The site on this DUF5753 domain-containing protein from Embleya hyalina poses a mixed chemical problem. Leucines, isoleucines and alanines lie among glutamines, acidic side chains and backbone groups, so a binder has to cover greasy surface while finding partners for the polar atoms it buries. The binder here was a nanobody, and all structures and binding effects below were computed, not measured.

Target sequence: MGIRMSENLADLANRCRAADGLLKVSLREMREELGYGKLGKWVLVALAEALQAEQIGSIPLWILDPRINDEPRQEQTIWLYDIAEGSGFAQAMEIAADPTQYEDSAIRDVYDRLVVDEVGMTAEQKLARIRRLCDS

Starting nanobody: QVQLQESGGGLVQPGGSLRLSCAASGSSSIIFKMGWYRQVPGKERELVATISSNQLTSFADSARGRFTISRGNAKNTVYLQMNNLKPEDTAVYYCWSKESLFTPATTWGQGTQVTVSS

Predicted starting complex, target first:
């Protein structure tokens, strides 16, 4: 296949969703999907923006941060995850990027959503938890 | 270039309610964070509330419990529902946005006056 004609990451986002919301990819794959011939720090910004447009997050954050990864290499890999509405994992990653942007109760609420597991919960307890998450 | 336009400000009696709206234009993608700040003349601009594209909210102590924030990602709109308004809520309210997680660039609206007076 010759030149890539895509200027977005919609196909990659669909692959992530088809992989149950978590997908490992290389910077090469992302660069090619977005249609760039070279990988540089400006391409990292474009990749990060294209992922945001598709509501896909990435880990680790530093790989797409041009202030940290100023000499990106095509073989570097990242994990992509589906931000799908209200995801506790995605919200935790947003908080971890800069916790000083959030009040204590917001951080506590996200923590509670992640560490309150279903072990030992009755069906009513699970429903009550779901209602609380939906109401917040 | 993102541009923000506020609406919904006005005069209201103590205990009343107002709903502020803000629409963003100039971006073809979902804006990372949107929200509201306010400023009383002679004081520093202060946070009221923000909401991310991931629906994660943050509130100043003075707003928590009385105000709610919501957004429409497809249209890059943000709304601030203000209830049980008090005279100290009187200020110019500015829509605010941060387009991307990794860039420091933020955008401010022109502001809309909210006056709470008996």
């Amino acid at each position: 296949m010759g030149i890539r004609m895509s200027e977005n990451l919609a196909d990659l986002a669909n692959r992530c969703r088809a992989a149950d919301g978590l997908l490992k990819v290389s910077l090469r794959e992302m660069r090619e999907e977005l249609g760039y011939g070279k990988l540089g720090k400006w391409v990292l910004v474009a990749l990060a923006e294209a992922l945001q447009a598709e509501q896909i997050g990435s880990i680790p954050l530093w790989i797409l941060d041009p202030r940290i990864n100023d000499e990106p290499r095509q073989e570097q890999t990242i994990w992509l995850y589906d931000i799908a509405e209200g995801s506790g994992f995605a919200q935790a990653m947003e908080i971890a990027a800069d916790p000083t942007q959030y009040e204590d109760s917001a951080i506590r609420d996200v923590y509670d959503r992640l560490v309150v597991d279903e072990v030992g919960m009755t069906a009513e307890q699970k429903l009550a938890r779901i209602r609380r998450l939906c109401d917040s | 270039q993102v541009q923000l336009q506020e609406s919904g400000g006005g005069l209201v009696q103590p205990g009343g309610s107002l709903r502020l709206s803000c629409a963003a234009s100039g971006s073809s993608s979902i804006i990372f964070k949107m929200g509201w700040y306010r400023q009383v003349p002679g004081k520093e601009r202060e946070l009221v509330a923000t909401i991310s594209s991931n629906q994660l909210t943050s509130f100043a102590d003075s707003a928590r419990g009385r105000f709610t924030i919501s957004r429409g990602n497809a249209k890059n709109t943000v709304y601030l529902q203000m209830n049980n308004l008090k005279p100290e809520d009187t200020a110019v309210y500015y829509c605010w946005s941060k387009e991307s997680l990794f860039t420091p660039a933020t955008t401010w609206g022109q502001g809309t006056q909210v006056t709470v007076s008996s």

Residues are numbered sequentially along each chain, not by an antibody scheme. At the start, CDR1 lay near the target's Gln52, Gln55 and Glu94, CDR2 ran from its Ile83 to Glu103, and CDR3 reached its Leu61 and Leu64. Each variant was compared with the parent sequence, meaning the best design up to that point. All replacements are in the binder.

The first variant carried S53Q and N54S in CDR2, which, from what the model said, likely enhanced binding greatly. Ser53 had only grazed the target's Gln55, whereas the longer Gln53 hydrogen-bonded to the backbone of target Gln52. Ser54 gave up the asparagine's contact with target Ile83, kept the backbone bond to Gln91 and added a bond to Glu94. Better-placed polar groups probably explain the gain, though it cannot be divided between the replacements. Both were carried forward.

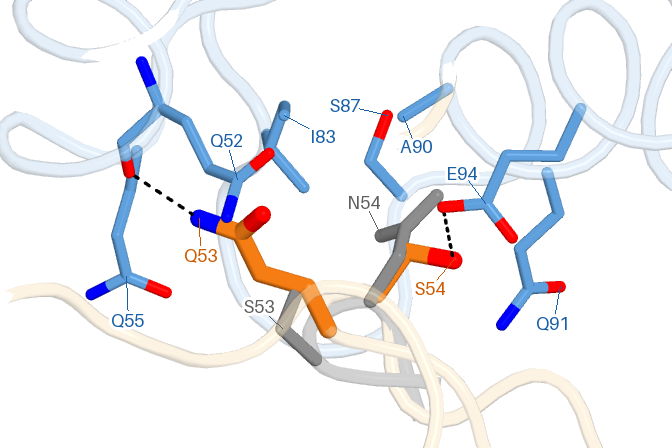
S53Q and N54S near target Gln52, Gln91 and Glu94, with old side chains in gray, new ones in orange and target residues in blue. Each close-up shows one of several predicted models, with close polar atoms joined by dashes; the text goes by what most predictions agree on, which may be fewer bonds.

Once S100P and L101N were in CDR3, predicted affinity was much lower. Leu101 had rested against the target's Leu61, while Asn101 turned to its Asp98, and Pro100 made only glancing contact. The binder shifted, and its Ile30 lost the target's Gln52 and Gln55. Removing a hydrophobic contact while stiffening the loop may have unseated it. Neither replacement was kept.

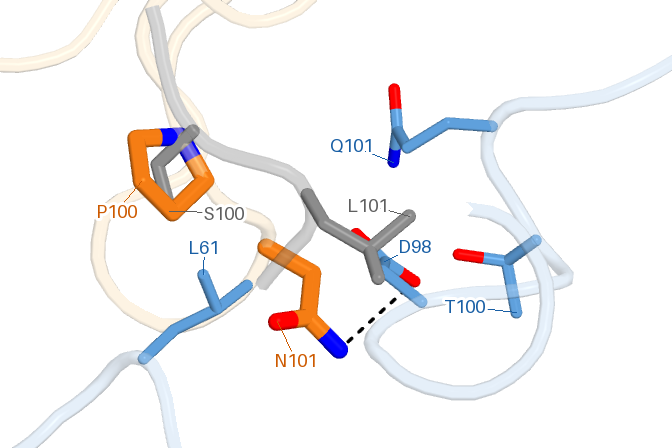
S100P and L101N near target Leu61 and Asp98, with the old binder laid onto the new pose.

With F32T in CDR1 and S52A in CDR2, the binder's modelled hold loosened sharply. Both positions had engaged the target's Glu94, Phe32 by lying against it and Ser52 by a hydrogen bond. Thr32 left that residue, and Ala52 still touched it but had no hydroxyl to offer. The pose moved and backbone bonds to target Gln52 were lost, suggesting that the grip around Glu94 helped position the binder. The parent sequence stayed.

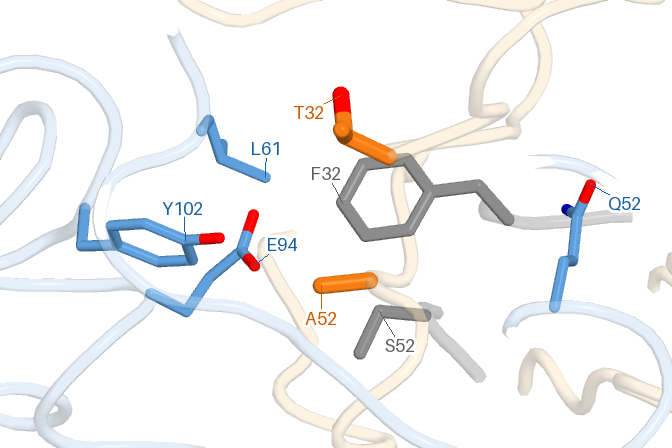
F32T and S52A with target Gln52, Leu61, Glu94 and Tyr102.

Setting Q53V and L56S in CDR2 against the parent sequence gave the parent a large predicted advantage. The variant could not be placed on the target with confidence, so its contacts are unknown. Valine cannot make Gln53's side-chain bond to target Gln52, and serine is a small, polar substitute for Leu56, which had nestled among target Gln91, Glu94, Ile95 and Tyr102. Either loss could have mattered, and the pair was dropped.

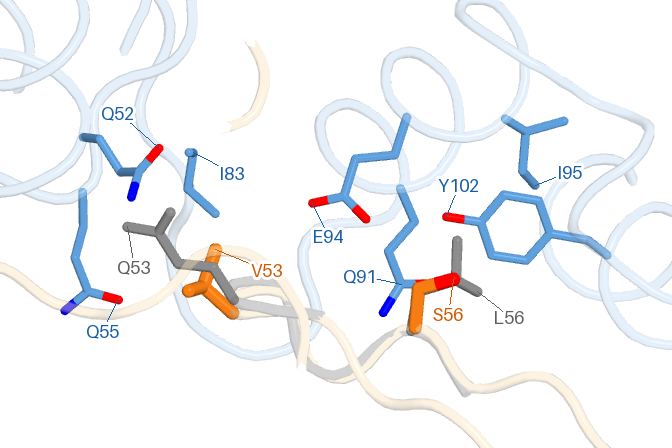
Q53V and L56S near target Gln52, Ile95 and Tyr102, with the variant laid onto the earlier design's pose.

According to the model, K33R in CDR1 with F102Y in CDR3 likely enhanced binding. Lys33 had hydrogen-bonded to the target's Tyr102; Arg33 lay against that residue and bonded to target Gln101, including its backbone. The binder's new Tyr102 kept the phenylalanine's contacts with target Ala48, Leu61 and Leu64 and extended to Leu51, Gln52 and Gly57. It also hydrogen-bonded to target Ser58 and the backbone of Ile56 and Ser58. A ring tipped with a hydroxyl seems well suited to a greasy pocket edged with polar backbone, although Arg33 may share the credit. Both joined the parent sequence.

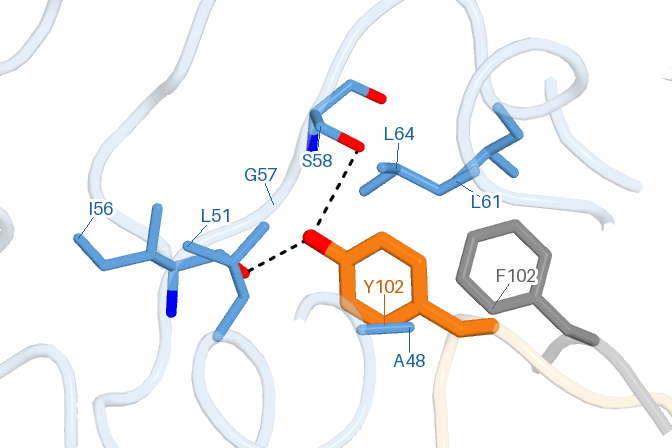
F102Y among target Ala48, Leu51, Ile56, Ser58, Leu61 and Leu64.

After Q53M and L56N went into CDR2, affinity was predicted to be far lower. Met53 touched the target's Gln55 but lost the glutamine's bond to Gln52 and contact with Ile83. Asn56 retained target Tyr102 while letting go of Gln91 and Ile95, and the pose shifted. The variant had put a nonpolar group where a hydrogen bond was available and a polar one beside an isoleucine, a plausible double mismatch. It was set aside.

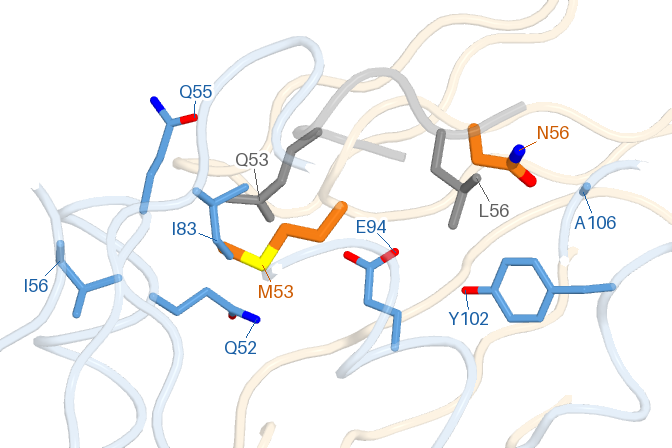
Q53M and L56N near target Gln52, Gln55, Ile83 and Tyr102.

With S58R in CDR2 and Y102H in CDR3, the computed grip loosened. Arg58 exchanged the serine's bond to the backbone of target Glu103 for one to the backbone of Thr100, and lay along target Gln101 and Tyr102. His102 still bonded to the target's Ser58 but no longer reached Leu51, Leu61, Leu64 or the Ile56 backbone. The smaller, more polar ring probably filled the pocket less well, though the arginine may also have cost something. Neither was retained.

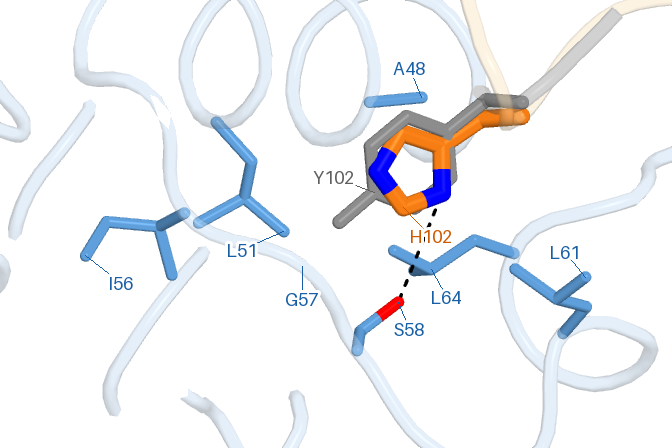
Y102H with target Ala48, Leu51, Ser58, Leu61 and Leu64.

R33H in CDR1 plus Y102N in CDR3, compared with the parent sequence, left the parent far ahead in predicted binding. His33 kept a bond to the target's Gln101 but missed its backbone. Asn102 merely brushed the pocket that tyrosine had filled, and its CDR3 neighbors Ser100 and Leu101 lost target Gln52. The ring may therefore have supported the surrounding loop as well. The parent sequence was unchanged.

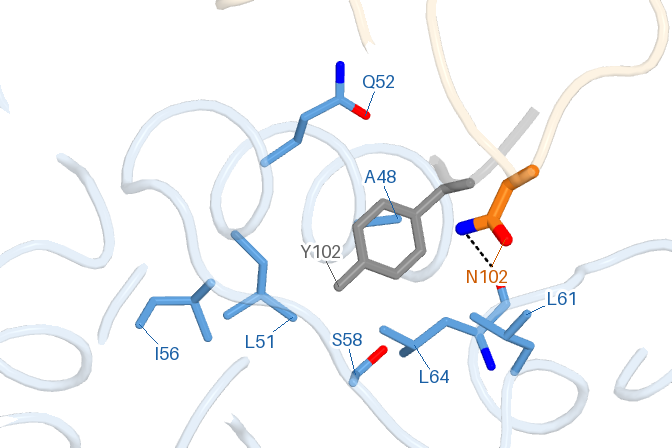
Y102N near target Ala48, Leu51, Gln52, Ser58, Leu61 and Leu64.

The model indicated that R33G in CDR1 and S54G in CDR2 likely diminished binding severely. Gly33 made no lasting contact, giving up the arginine's hold on target Gln101 and Tyr102. Gly54 bonded through its backbone to target Gln91 and Glu94 but lost the serine's backbone pairing with Gly86. The missing arginine is an obvious suspect, and glycine's flexibility could have added to the cost. Both were discarded.

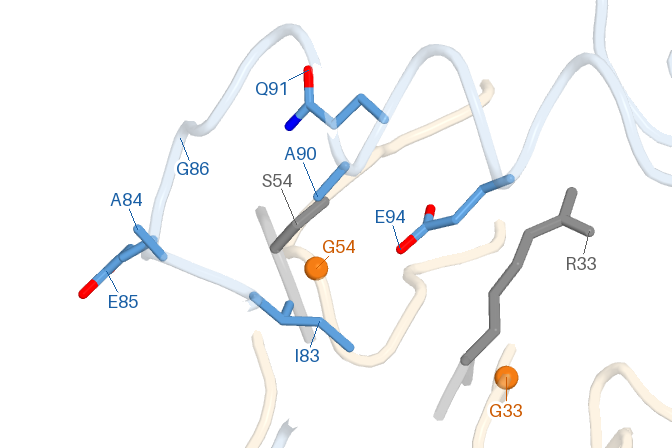
R33G and S54G, shown with target Gly86, Ala90, Gln91 and Glu94.

Once I30P in CDR1 and S58D in CDR2 were in the sequence, predicted affinity was higher. Pro30 reproduced the isoleucine's backbone bond to target Gln52 and its contact with Gln55. Asp58 kept the serine's bond to the backbone of target Glu103 and also settled against target Tyr102, Glu103 and Ala106. Elsewhere, the binder's framework Arg64 formed a salt bridge with target Asp109, and its Gln53 gained a bond to target Gln55. An acid beside a glutamate looks unpromising, but the bond was to the backbone, where an amide can donate to a carboxylate. Both replacements were carried forward.

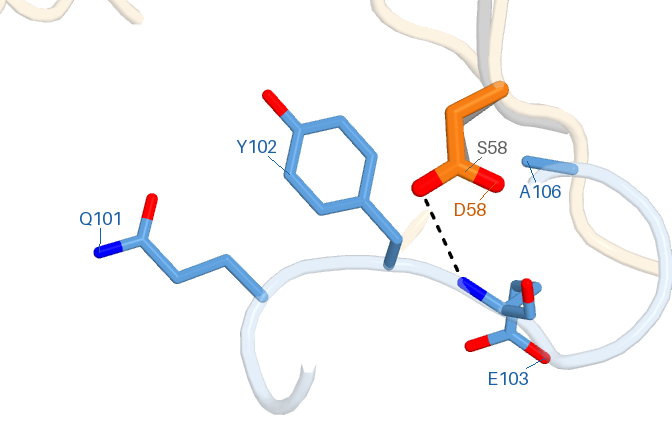
S58D beside target Gln101, Tyr102, Glu103 and Ala106.

With S54A in CDR2 and K98R in CDR3, the modelled hold was essentially unchanged. Ala54 lost the bonds to target Gly86 and Glu94, kept the backbone bond to Gln91 and gained contact with Ala90. Neither lysine nor arginine at binder position 98 engaged the target steadily. The serine hydroxyl thus appeared dispensable, perhaps offset by the new nonpolar contact. The parent sequence was retained.

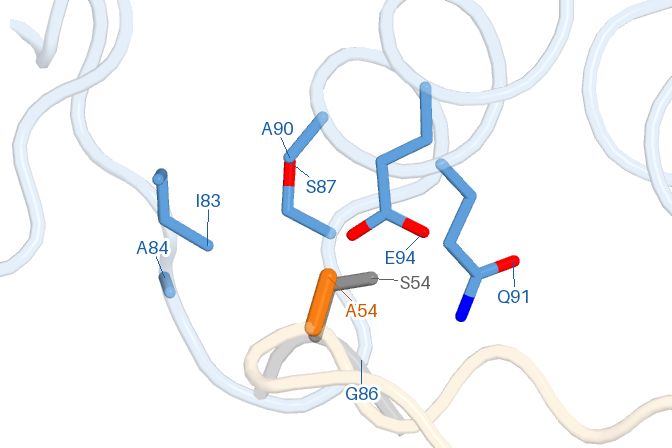
S54A near target Gly86, Ala90, Gln91 and Glu94.

Comparing L56M in CDR2 and Y102T in CDR3 with the parent sequence, the predicted advantage went heavily to the parent. Met56 stretched to target Ala106 and Val110 but left Glu94. Thr102 touched only target Leu61, without any of the tyrosine's hydrogen bonds, and the binder's Gln53 lost its bonds to target Gln52 and Gln55. An underfilled pocket would fit the histidine and asparagine results, although methionine's share is unknown. Neither replacement survived.

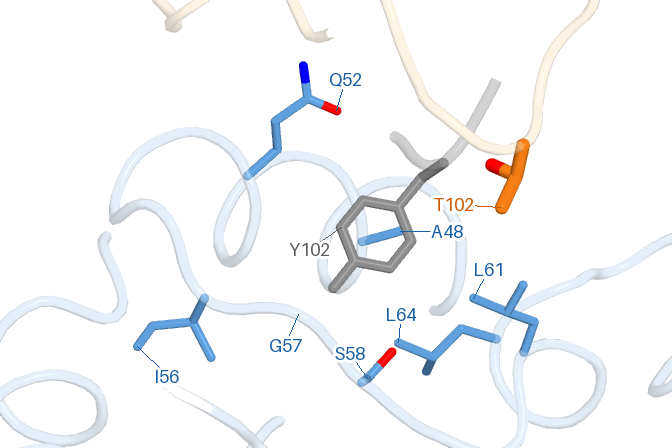
Y102T with target Ala48, Ile56, Ser58, Leu61 and Leu64.

From what the model said, R33L in CDR1 and F59Y in CDR2 likely weakened binding. Leu33 could lean on the target's Gln101 but could not bond to its backbone as arginine had, and it lost target Tyr102. Binder position 59 only skimmed target Glu103 with either ring. The salt bridge to target Asp109 also disappeared. Position 33 seemed to need a long hydrogen-bond donor more than bulk alone, and the parent sequence stood.

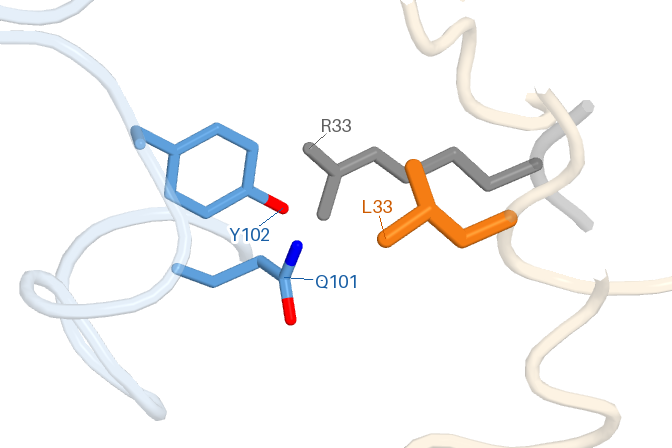
R33L beside target Gln101 and Tyr102.

With L56Y in CDR2 and K98Q in CDR3 in place, expected affinity was lower. Tyr56 reached target Ala106 and hydrogen-bonded to Asp109, but it left Glu94, and the binder's Arg64 lost both its salt bridge to Asp109 and its bond to target Ser105. Position 98 again had no steady contact, so the likelier cause was tyrosine gaining a bond at the expense of a neighbor's. The variant was not kept.

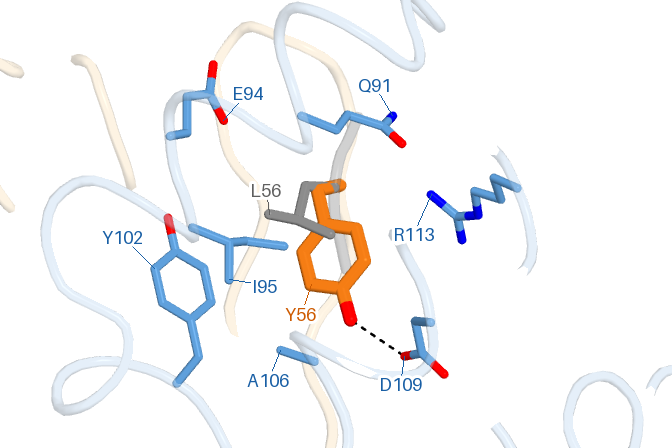
L56Y among target Glu94, Ile95, Tyr102, Ala106 and Asp109.

With L56I in CDR2 and S100Q in CDR3, the predicted hold slackened greatly. Ile56 traded target Glu94 for Val110, and Gln100 lay against target Glu49 where serine had touched Gln52. The binder's Gln53 slipped from target Gln52 and Gln55 to the Gln52 backbone, and its Ser54 lost target Gly86. Isoleucine's earlier branch point or glutamine's length may have disturbed the loops, but these contacts do not fully explain so large a drop. Both were rejected.

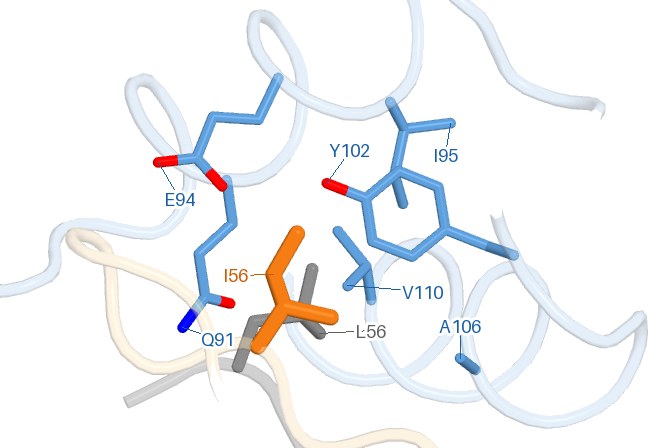
L56I among target Gln91, Glu94, Ile95, Tyr102 and Val110.

P30I in CDR1 with Q55G in CDR2, set against the parent sequence, was a predicted tie. Ile30 still touched the target's Gln55, though without the backbone bond to Gln52. The binder's Gly55 gave up the glutamine's contact with target Glu85, while its Gln53 regained target Ile83. The tie hints that Asp58 mattered more than proline in the earlier gain, but the accompanying Q55G leaves that uncertain. The parent sequence remained.

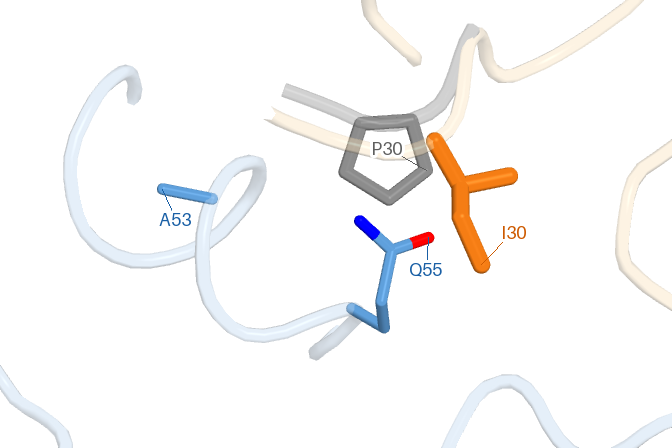
P30I near target Ala53 and Gln55.

The best design overall carried I30P, K33R, S53Q, N54S, S58D and F102Y, and it was predicted to bind far better than the start, with a confidently modelled interface.

Final nanobody: QVQLQESGGGLVQPGGSLRLSCAASGSSSPIFRMGWYRQVPGKERELVATISQSQLTDFADSARGRFTISRGNAKNTVYLQMNNLKPEDTAVYYCWSKESLYTPATTWGQGTQVTVSS

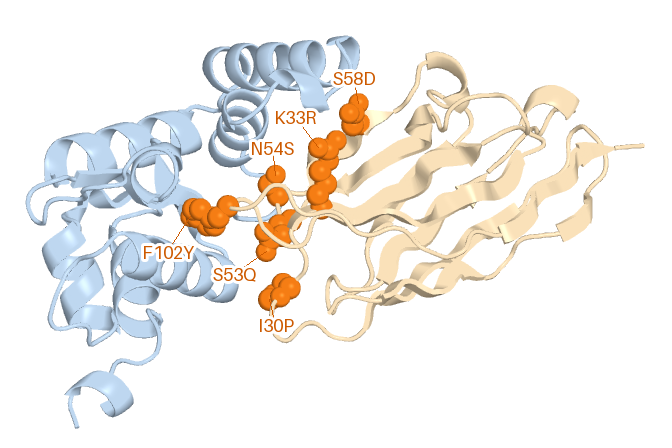
The whole final complex, with the target in pale blue, the binder in pale orange and the side chains that differ from the start as orange spheres.

Because replacements came in pairs, the preferences at single positions remain inferences. The predictions favor tyrosine at binder position 102, filling the target's Ala48, Leu51, Leu61 and Leu64 pocket while bonding to its Ile56 and Ser58. They favor leucine at binder position 56 against target Ile95 and Tyr102, and arginine at 33 reaching the backbone of target Gln101. Around these, the binder did best with glutamine at 53 for target Gln52 and Gln55, aspartate at 58 for the target's Glu103 backbone, and Arg64 free to pair with target Asp109. Its Phe32 and Ser52 at target Glu94, and its Ser100 and Leu101 near target Gln52 and Leu61, also look worth keeping.

Binder position 54 accepted serine or alanine, and positions 30, 55 and 98 showed some tolerance. The predictions argue against smaller side chains at 102, shorter ones at 33, nonpolar ones at 53, and departures from leucine at 56, even those that reach additional target residues.